# An antibody Fv against a protein-tyrosine-phosphatase domain

The antibody covers a surface built from a short helix, several strands and the loops around them. A serine-rich loop and a nearby arginine lie toward one side, and a loop bearing lysines and a glutamate lies toward the other. This surface belongs to a domain of a bilaterian protein-tyrosine-phosphatase. All structures here are computed, and every binding outcome is a prediction drawn from them, not a measurement.

Target sequence: MERWFHPSVSGVDAEKLLLERGFDGSFLARLSSSNPGAFTLSVRRGKEVTHIKIQNNGDFFDLYGGEKFATLSELVQYYMENGGQLKEKNGQIIELKQPLICAEPTTER

Starting antibody: VH: QVQLVQSGGGVVQPRRSLRLSCAASGFTLSDYDMHWVRQAPGKGLEWVAVIYYDDDLIYYADSVKGRFTVSRDNSKNTLYLQMNSLRAEDTSVYYCAREAEDDYSSPPGHDDFDTWGQGTLVTVSS VL: QPVLTQPPSASGSPGQRVTISCSGSSSNIDGSAVNWYQQLPGTAPKLLIYSNNKRPSGVPDRFSGSKSGTSASLAISGLQSEDEAVYYCAAPSKSIPSSIVFGGGTKLTVL

This is the structural model for those sequences.
Amino acid sequence: MERWFHPSVSGVDAEKLLLERGFDGSFLARLSSSNPGAFTLSVRRGKEVTHIKIQNNGDFFDLYGGEKFATLSELVQYYMENGGQLKEKNGQIIELKQPLICAEPTTER
Amino acid sequence: QVQLVQSGGGVVQPRRSLRLSCAASGFTLSDYDMHWVRQAPGKGLEWVAVIYYDDDLIYYADSVKGRFTVSRDNSKNTLYLQMNSLRAEDTSVYYCAREAEDDYSSPPGHDDFDTWGQGTLVTVSS
Amino acid sequence: QPVLTQPPSASGSPGQRVTISCSGSSSNIDGSAVNWYQQLPGTAPKLLIYSNNKRPSGVPDRFSGSKSGTSASLAISGLQSEDEAVYYCAAPSKSIPSSIVFGGGTKLTVL
Repeated sequence: MERWFHPSVSGVDAEKLLLERGFDGSFLARLSSSNPGAFTLSVRRGKEVTHIKIQNNGDFFDLYGGEKFATLSELVQYYMENGGQLKEKNGQIIELKQPLICAEPTTER
Repeated sequence: QVQLVQSGGGVVQPRRSLRLSCAASGFTLSDYDMHWVRQAPGKGLEWVAVIYYDDDLIYYADSVKGRFTVSRDNSKNTLYLQMNSLRAEDTSVYYCAREAEDDYSSPPGHDDFDTWGQGTLVTVSS
Repeated sequence: QPVLTQPPSASGSPGQRVTISCSGSSSNIDGSAVNWYQQLPGTAPKLLIYSNNKRPSGVPDRFSGSKSGTSASLAISGLQSEDEAVYYCAAPSKSIPSSIVFGGGTKLTVL
């Protein structure tokens, strides 16, 4: 059971939660509302939240590029442990420093 | 061929409503953050609104908040701007624009508009 | 809301090099990507430079961008008559999520 997975949280709710309860580098994973079965990482950066699409094509998870992973948990762990690997096009680093813990039970598959 | 084709402009009276359409071809709208940008006659570019690939994230410039609504219909691959309570200062050419998608080796670098519609003139006059 | 300041006009003769400046602040340019758009008369804007200094496919290498601190610059070498356009710098604004602030535009005249 992964405490950083928030299955009932929308993008708007993720921004509110991260800005109210998180710090710089706090993050969560959630379901995409626009693409059923897809996931989104929401990451706090100062006073902003960045939303990153997660690809799940049945064979692997990735961020539409970069390393490929068998599970969402491995993807999250990799980017938490390798802070320099998640970059914007402009070269700025996005760090997954600490998870925002879900208060509700998770249903991660 | 990636393309955005706009329609729905025209001349309207103040306090009336108008809906602009922006039809996408060559890509799936729901994979991209989509923006509206306007340009008053003889003036510069002004950002108006964004709808994220995740539909519940929609943000507006203060000048239009509460009056304009962005939406999209994924079955028609079409983006909309509903403009209510129109004012003379809303007179502009309105552009829809696609924010570039991240490549697989780098996560999102938001802010670059790689595809623009042709623009639709909205004139608000008595 | 943050402001990006551009000179209202610039000019040069064919073959010359012209530089267009874009001045901002630590809240919009410093630490953020600057993009440049070209707007030819009567047309929609076109992405010219992204991520400070990168060119989309199809943009000639005589267009270049740079950024230092709170200032960005667009340089056009080998100036041609078809370069006559309005040029806009743009950067993200931190006041509204995913919003963009545009500079006022620089009208380039080719003499």

Residues are numbered sequentially along each chain, not by an antibody numbering scheme. In the starting model, heavy-chain CDR-H2 spans target Ser10 to Glu15, Arg30, the serine loop and His51. CDR-H3 forms salt bridges with target Lys53 and Lys89, while light-chain CDR-L1 meets target Asn90 and Gln92. This design is the first running best.

## Trial 1: heavy-chain p.His110Thr

With p.His110Thr in CDR-H3, predicted affinity is lower than for the running best. The histidine has no steady contact with the target, yet the threonine variant cannot be placed with confidence. The contacts do not explain this result.

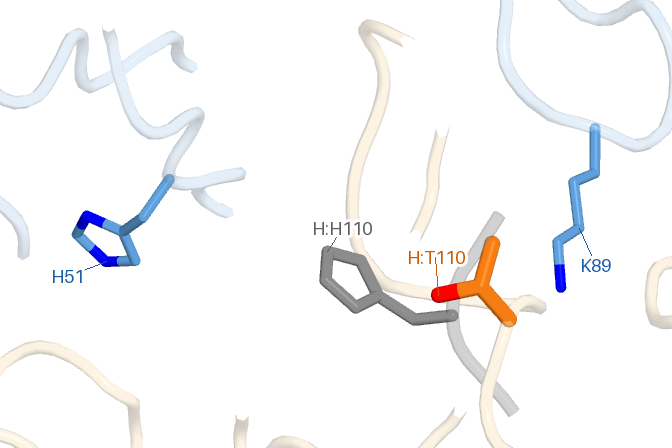
Heavy-chain p.His110Thr near target His51 and Lys89, with the old side chain gray, the new one orange and target residues blue. These views use one predicted model apiece and draw its polar contacts as dashes; a bond that most other predictions lack is treated as absent in the text.

## Trial 2: heavy-chain p.Ser30Pro/p.Tyr53Phe

The pair p.Ser30Pro/p.Tyr53Phe leaves predicted binding essentially unchanged, and the running best stays. In CDR-H1, proline gives up a glancing contact with target Asn35. In CDR-H2, Tyr53 hydrogen-bonds to target Thr40 and, through backbone, to Ser34. Phenylalanine loses these bonds but still rests against target Lys53 and adds His51. The ring may matter more than its hydroxyl, although the paired change leaves that uncertain.

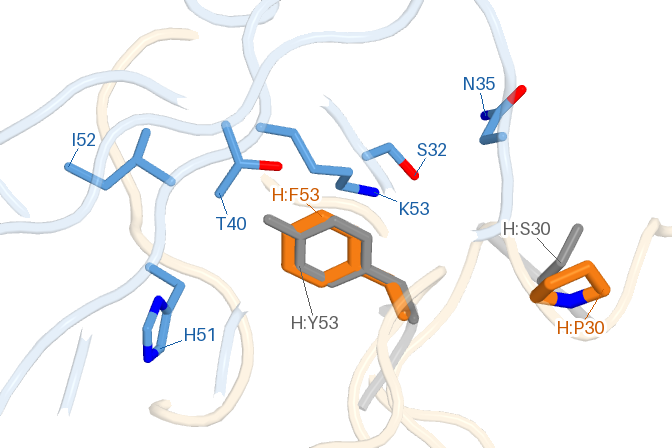
Heavy-chain p.Ser30Pro/p.Tyr53Phe with target Asn35, Thr40, His51 and Lys53.

## Trial 3: heavy-chain p.Asp31Glu/p.Asp54Thr/p.Gly109Asp and light-chain p.Ala33Met

These mutations are predicted to destabilize the complex severely, and no reliable pose emerges. Threonine cannot reproduce the salt bridge from heavy-chain Asp54 to target Arg30. The other changes enlarge residues lying beside target Lys53, Glu88 and Lys89, and Asn90. Lost charge pairing and crowding are both plausible causes.

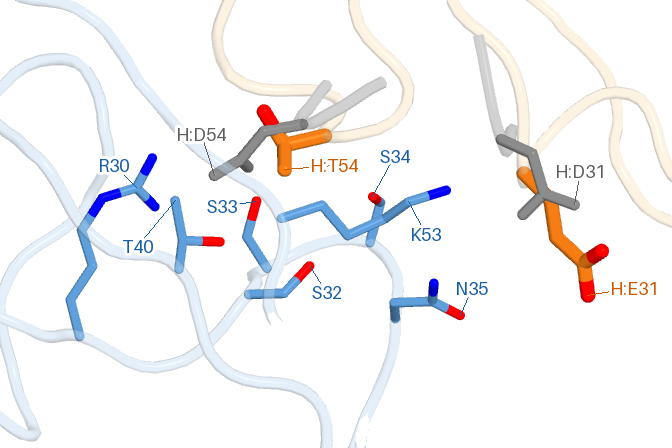
Heavy-chain p.Asp31Glu/p.Asp54Thr with target Arg30, Ser33 and Lys53.

## Trial 4: heavy-chain p.Tyr53Asn/p.Leu57Phe/p.Ser105Asn/p.Pro107Ala

The modelled interface deteriorates sharply with this set, and the antibody's placement becomes uncertain. Asparagine removes the ring that lies against target Lys53. Phenylalanine adds bulk where heavy-chain Leu57 fits against target Gly11, Val12 and His51. The two CDR-H3 residues only graze the target beforehand, but could influence loop shape. No single mutation can be blamed.

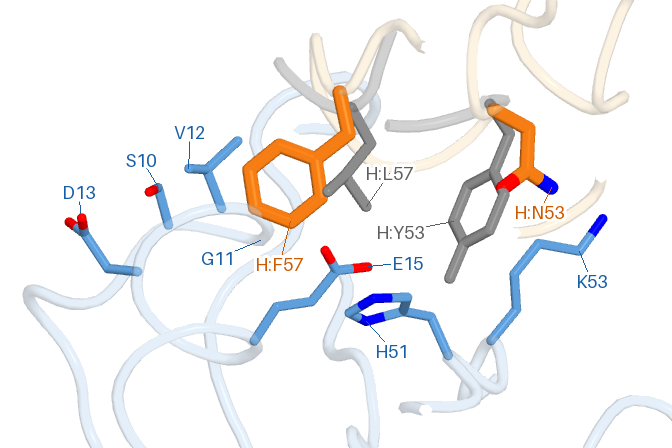
Heavy-chain p.Tyr53Asn/p.Leu57Phe, laid onto the earlier design's pose, with target Gly11, Val12, His51 and Lys53.

## Trial 5: heavy-chain p.Tyr52Arg/p.Asp54Arg/p.Asp56Glu and light-chain p.Ser51Phe

Predicted affinity is far lower for this combination, which has no dependable pose. Arginine at heavy-chain position 54 would face target Arg30, probably turning attraction into repulsion. Heavy-chain Tyr52 also loses the ring that contacts target His51, and glutamate may be too long to copy the bonds from Asp56 to target Ser10, Gly11 and Val12. The light-chain change adds bulk near target Lys89 and Asn90.

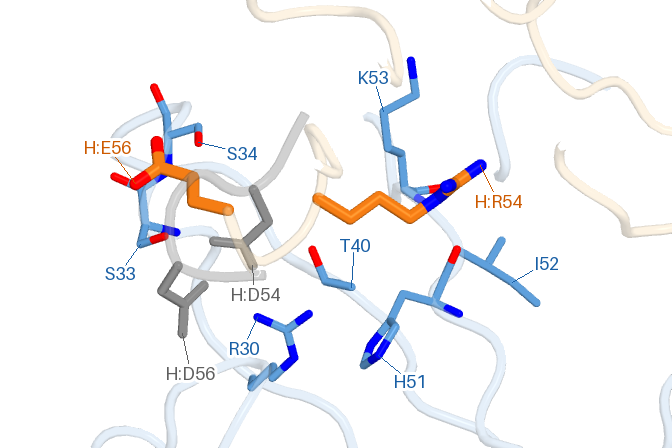
Heavy-chain p.Asp54Arg/p.Asp56Glu, laid onto the earlier design's pose, with target Arg30, Ser33 and Ser34.

## Trial 6: heavy-chain p.Asp31Pro/p.Asp102Tyr and light-chain p.Ser32Ala/p.Ser95Asp

Predicted binding is improved by this set, which becomes the running best. Heavy-chain Asp102 only brushes target Lys89, whereas tyrosine lies against Glu88 and Lys89 and hydrogen-bonds to the backbone of Lys87 and Glu88. An aromatic ring suits the hydrocarbon portions of such long, charged side chains.

Heavy-chain Pro31 preserves the backbone hydrogen bond with target Lys53, and heavy-chain Glu99 gains a salt bridge to target Lys89. Light-chain Ala32 settles against target Asn90, while Asp95 makes no lasting contact. The tyrosine is an appealing explanation, but its contribution is not isolated.

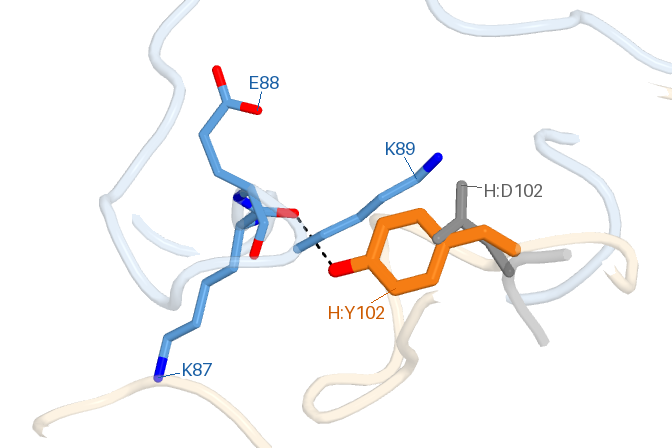
Heavy-chain p.Asp102Tyr with target Lys87, Glu88 and Lys89.

## Trial 7: heavy-chain p.His110Thr and light-chain p.Val34Ile

The predicted effect of this pair is positive, and both mutations join the running best. Neither position holds a steady target contact before or after. Elsewhere, heavy-chain Asp103 gains a hydrogen bond to the backbone of target Gly66, and heavy-chain Tyr104 comes against target Lys89, suggesting an indirect adjustment of CDR-H3. The same threonine lowers predicted affinity in trial 1, so either its effect depends on context or the isoleucine outweighs it.

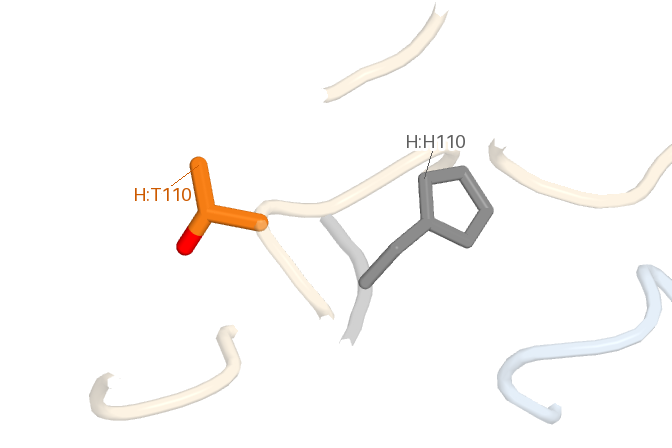
Heavy-chain p.His110Thr, with the old binder laid onto the new pose and no target residue close enough to be drawn.

## Trial 8: heavy-chain p.Asp54Gly

On its own, p.Asp54Gly greatly reduces predicted binding. Aspartate pairs with target Arg30 and hydrogen-bonds to Ser32. Glycine offers backbone hydrogen bonds to target Ser32, Ser33 and Ser34, but no charge, and the salt bridge from heavy-chain Glu101 to target Lys53 also disappears. Backbone bonds appear to be a poor substitute for a carboxylate here, consistent with trials 3 and 5.

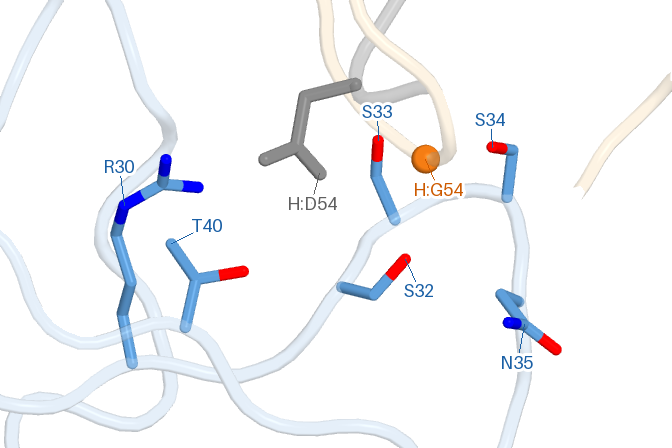
Heavy-chain p.Asp54Gly with target Arg30, Ser32, Ser33 and Ser34.

## Trial 9: heavy-chain p.Tyr53Leu/p.Asp56Thr/p.Tyr102Phe and light-chain p.Gly31Glu

Together these mutations bring a large fall in predicted affinity. Heavy-chain Leu53 still touches target Lys53 but cannot bond to Thr40. Heavy-chain Thr56 keeps the hydrogen bond to the backbone of target Gly11, dropping those to Ser10 and Val12. Heavy-chain Phe102 retains contact with target Lys89, and light-chain Glu31 remains peripheral. The thinner CDR-H2 network is a likely, though unproven, cause.

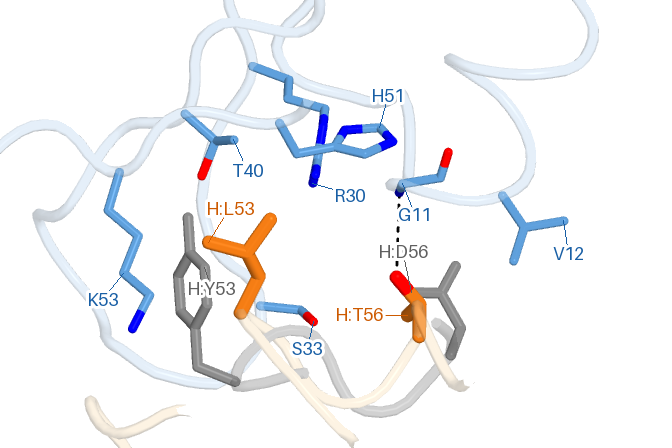
Heavy-chain p.Tyr53Leu/p.Asp56Thr with target Gly11, Val12, Thr40 and Lys53.

## Trial 10: heavy-chain p.Asp103Leu

The mutation p.Asp103Leu is predicted to destabilize the complex strongly. Aspartate lies against target Tyr64 and Gly65 and hydrogen-bonds to the backbone of Gly66. Leucine keeps only the Tyr64 contact, and heavy-chain Asp33 loses its salt bridge to target Lys53. The exposed backbone of this glycine pair seems to favor a compact polar partner.

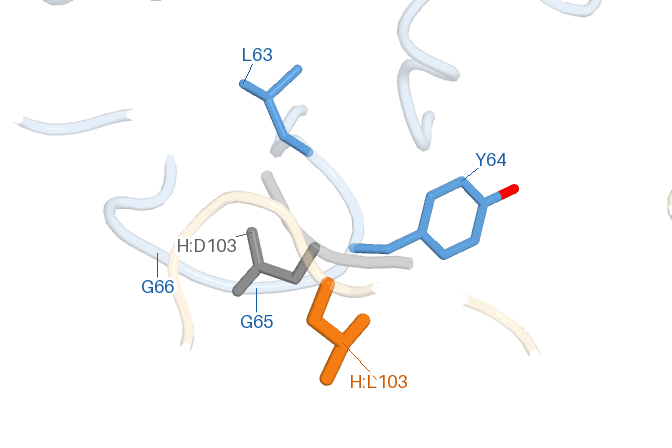
Heavy-chain p.Asp103Leu with target Tyr64, Gly65 and Gly66.

## Trial 11: heavy-chain p.Tyr104Gly

Predicted binding drops steeply with p.Tyr104Gly. The tyrosine contacts target Thr50, Ile52, Glu88, Lys89 and Ile94, and its backbone pairs with that of Lys87. Glycine merely skims target Tyr64 and Gly65. Removing the ring probably leaves a partly hydrophobic patch uncovered and loosens CDR-H3.

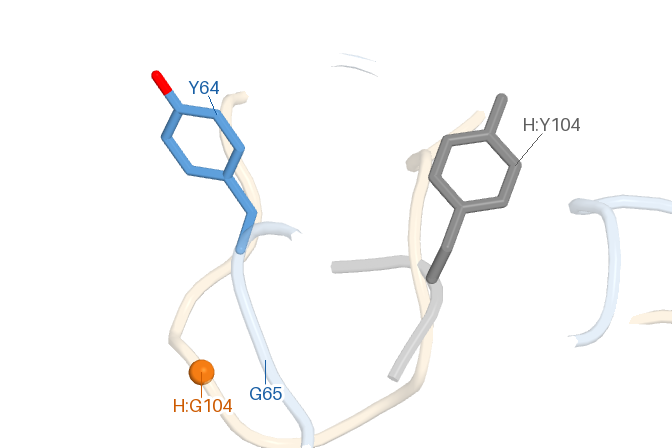
Heavy-chain p.Tyr104Gly, with the old binder laid onto the new pose, beside target Tyr64 and Gly65.

## Trial 12: heavy-chain p.Tyr53Asp

For p.Tyr53Asp, the predicted effect is negative. Aspartate still touches target Lys53 but forms no salt bridge with it. The hydrogen bond to target Thr40 goes, and the backbone bond shifts from Asn35 to Ser34. Heavy-chain Ser30 also lets go of target Asn35. Since phenylalanine is tolerated in trial 2, the missing aromatic ring is a reasonable explanation.

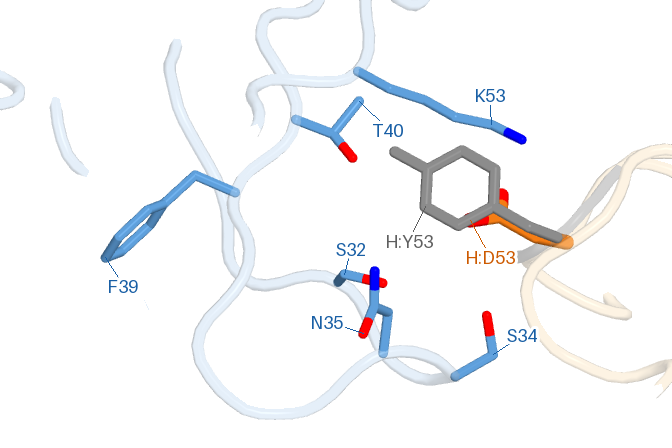
Heavy-chain p.Tyr53Asp with target Ser34, Asn35, Thr40 and Lys53.

## Trial 13: heavy-chain p.Pro31Asp/p.Asp54Tyr

With p.Pro31Asp/p.Asp54Tyr, the modelled interface deteriorates badly and no convincing pose remains. Heavy-chain position 31 returns to its starting residue, which makes the same backbone bond with target Lys53 as proline does. Suspicion therefore falls mainly on position 54, where a bulky neutral ring replaces the partner of target Arg30.

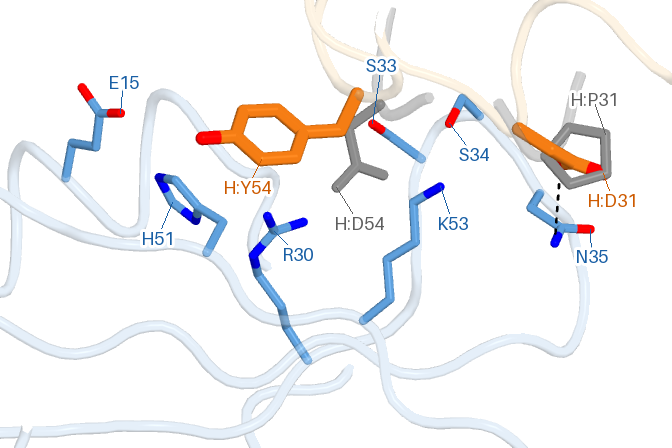
Heavy-chain p.Pro31Asp/p.Asp54Tyr with target Arg30, Ser33, Ser34 and Lys53.

## Trial 14: heavy-chain p.Asp111Ile

Predicted affinity is higher with p.Asp111Ile, which is carried into the running best. Isoleucine gives up aspartate's salt bridge to target Lys89 but stays against that side chain. Heavy-chain Asp33 now pairs with the lysine, and heavy-chain Glu99 closes in on it, although Asp103 loses its bond to target Gly66. With other acids available for the lysine's charged tip, a nonpolar neighbor for its stem may be more useful than another carboxylate.

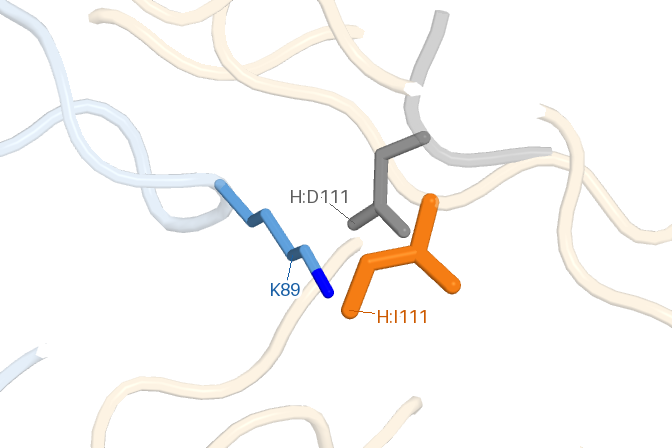
Heavy-chain p.Asp111Ile with target Lys89.

## Trial 15: heavy-chain p.Tyr59Arg

The mutation p.Tyr59Arg reduces predicted binding. Tyrosine's hydrogen bond to target Glu15 becomes a salt bridge, but contacts slip in CDR-H3: Glu99 and Thr110 loosen from target Lys89, and Tyr104 leaves target Leu63. The new ion pair may not repay the cost of desolvating and ordering a flexible arginine.

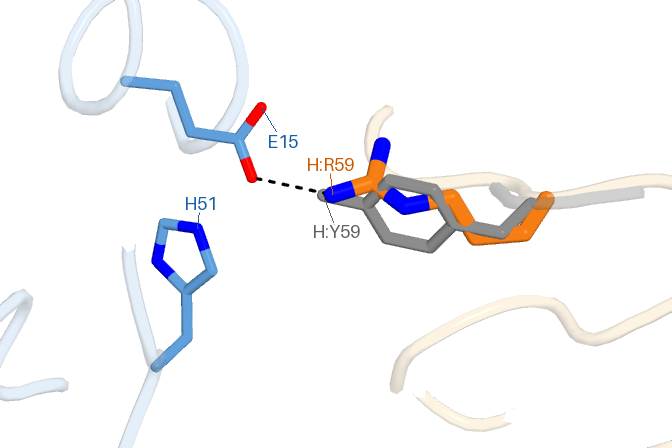
Heavy-chain p.Tyr59Arg with target Glu15 and His51.

## Trial 16: heavy-chain p.Ala100Pro/p.Ile111Asp and light-chain p.Asp30Gly/p.Lys94Arg

Predicted affinity is much lower with this set. Heavy-chain Asp111 regains its salt bridge to target Lys89 while heavy-chain Asp33 loses its own, reversing the exchange in trial 14. Light-chain Arg94 meets target Asn90 and Gln92 just as lysine does. Neither heavy-chain Pro100 nor light-chain Gly30 has a steady target contact, but both could reshape their loops, so the reversal may be only part of the cause.

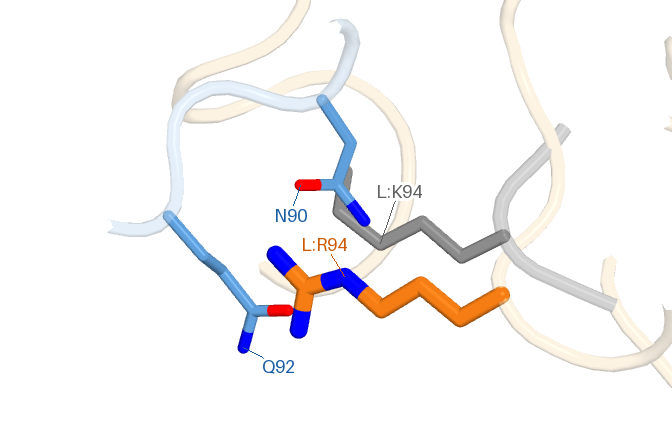
Light-chain p.Lys94Arg with target Asn90 and Gln92.

## The final design

The best design overall is that of trial 14, with a confidently modelled interface and far higher predicted affinity than the start. It carries heavy-chain p.Asp31Pro/p.Asp102Tyr/p.His110Thr/p.Asp111Ile and light-chain p.Ser32Ala/p.Val34Ile/p.Ser95Asp.

Final antibody: VH: QVQLVQSGGGVVQPRRSLRLSCAASGFTLSPYDMHWVRQAPGKGLEWVAVIYYDDDLIYYADSVKGRFTVSRDNSKNTLYLQMNSLRAEDTSVYYCAREAEYDYSSPPGTIDFDTWGQGTLVTVSS VL: QPVLTQPPSASGSPGQRVTISCSGSSSNIDGAAINWYQQLPGTAPKLLIYSNNKRPSGVPDRFSGSKSGTSASLAISGLQSEDEAVYYCAAPSKDIPSSIVFGGGTKLTVL

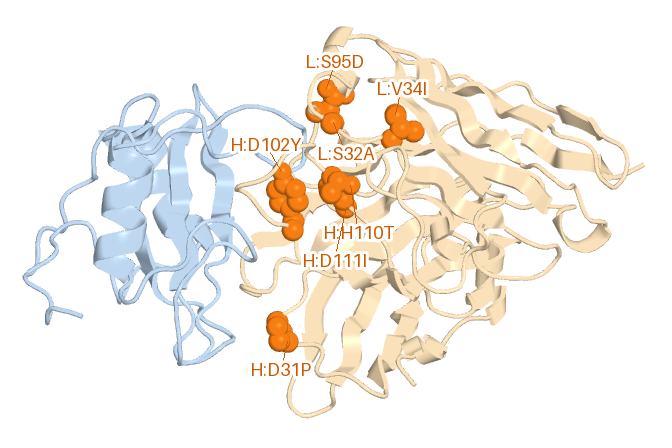
The whole final complex, with the target pale blue, the binder pale orange and side chains that differ from the start as orange spheres.

## What this target wants from a binder

In CDR-H2, the predictions favor aspartate at heavy-chain position 54 for target Arg30, an aromatic ring at 53 against target Lys53, and tyrosine at 59 for target Glu15. Heavy-chain Asp56 and Leu57 cover target Gly11 and Val12, although neither is tested alone.

In CDR-H3, they favor a compact polar residue at heavy-chain position 103 beside target Tyr64 and Gly65, and a large ring at 104 over target Ile52 and Leu63. Heavy-chain Tyr102, introduced as part of a group, lies along target Lys87 to Lys89. Target Lys89 appears best served by a mixed environment, with heavy-chain Asp33 and Glu99 supplying charge and Ile111 supplying nonpolar contact.

The models argue against removing the partner of target Arg30, stripping the rings at heavy-chain positions 53 and 104, or placing a hydrophobic residue such as leucine at 103. They also discourage adding salt bridges for their own sake: at heavy-chain positions 59 and 111, the uncharged side chain gives the higher predicted affinity.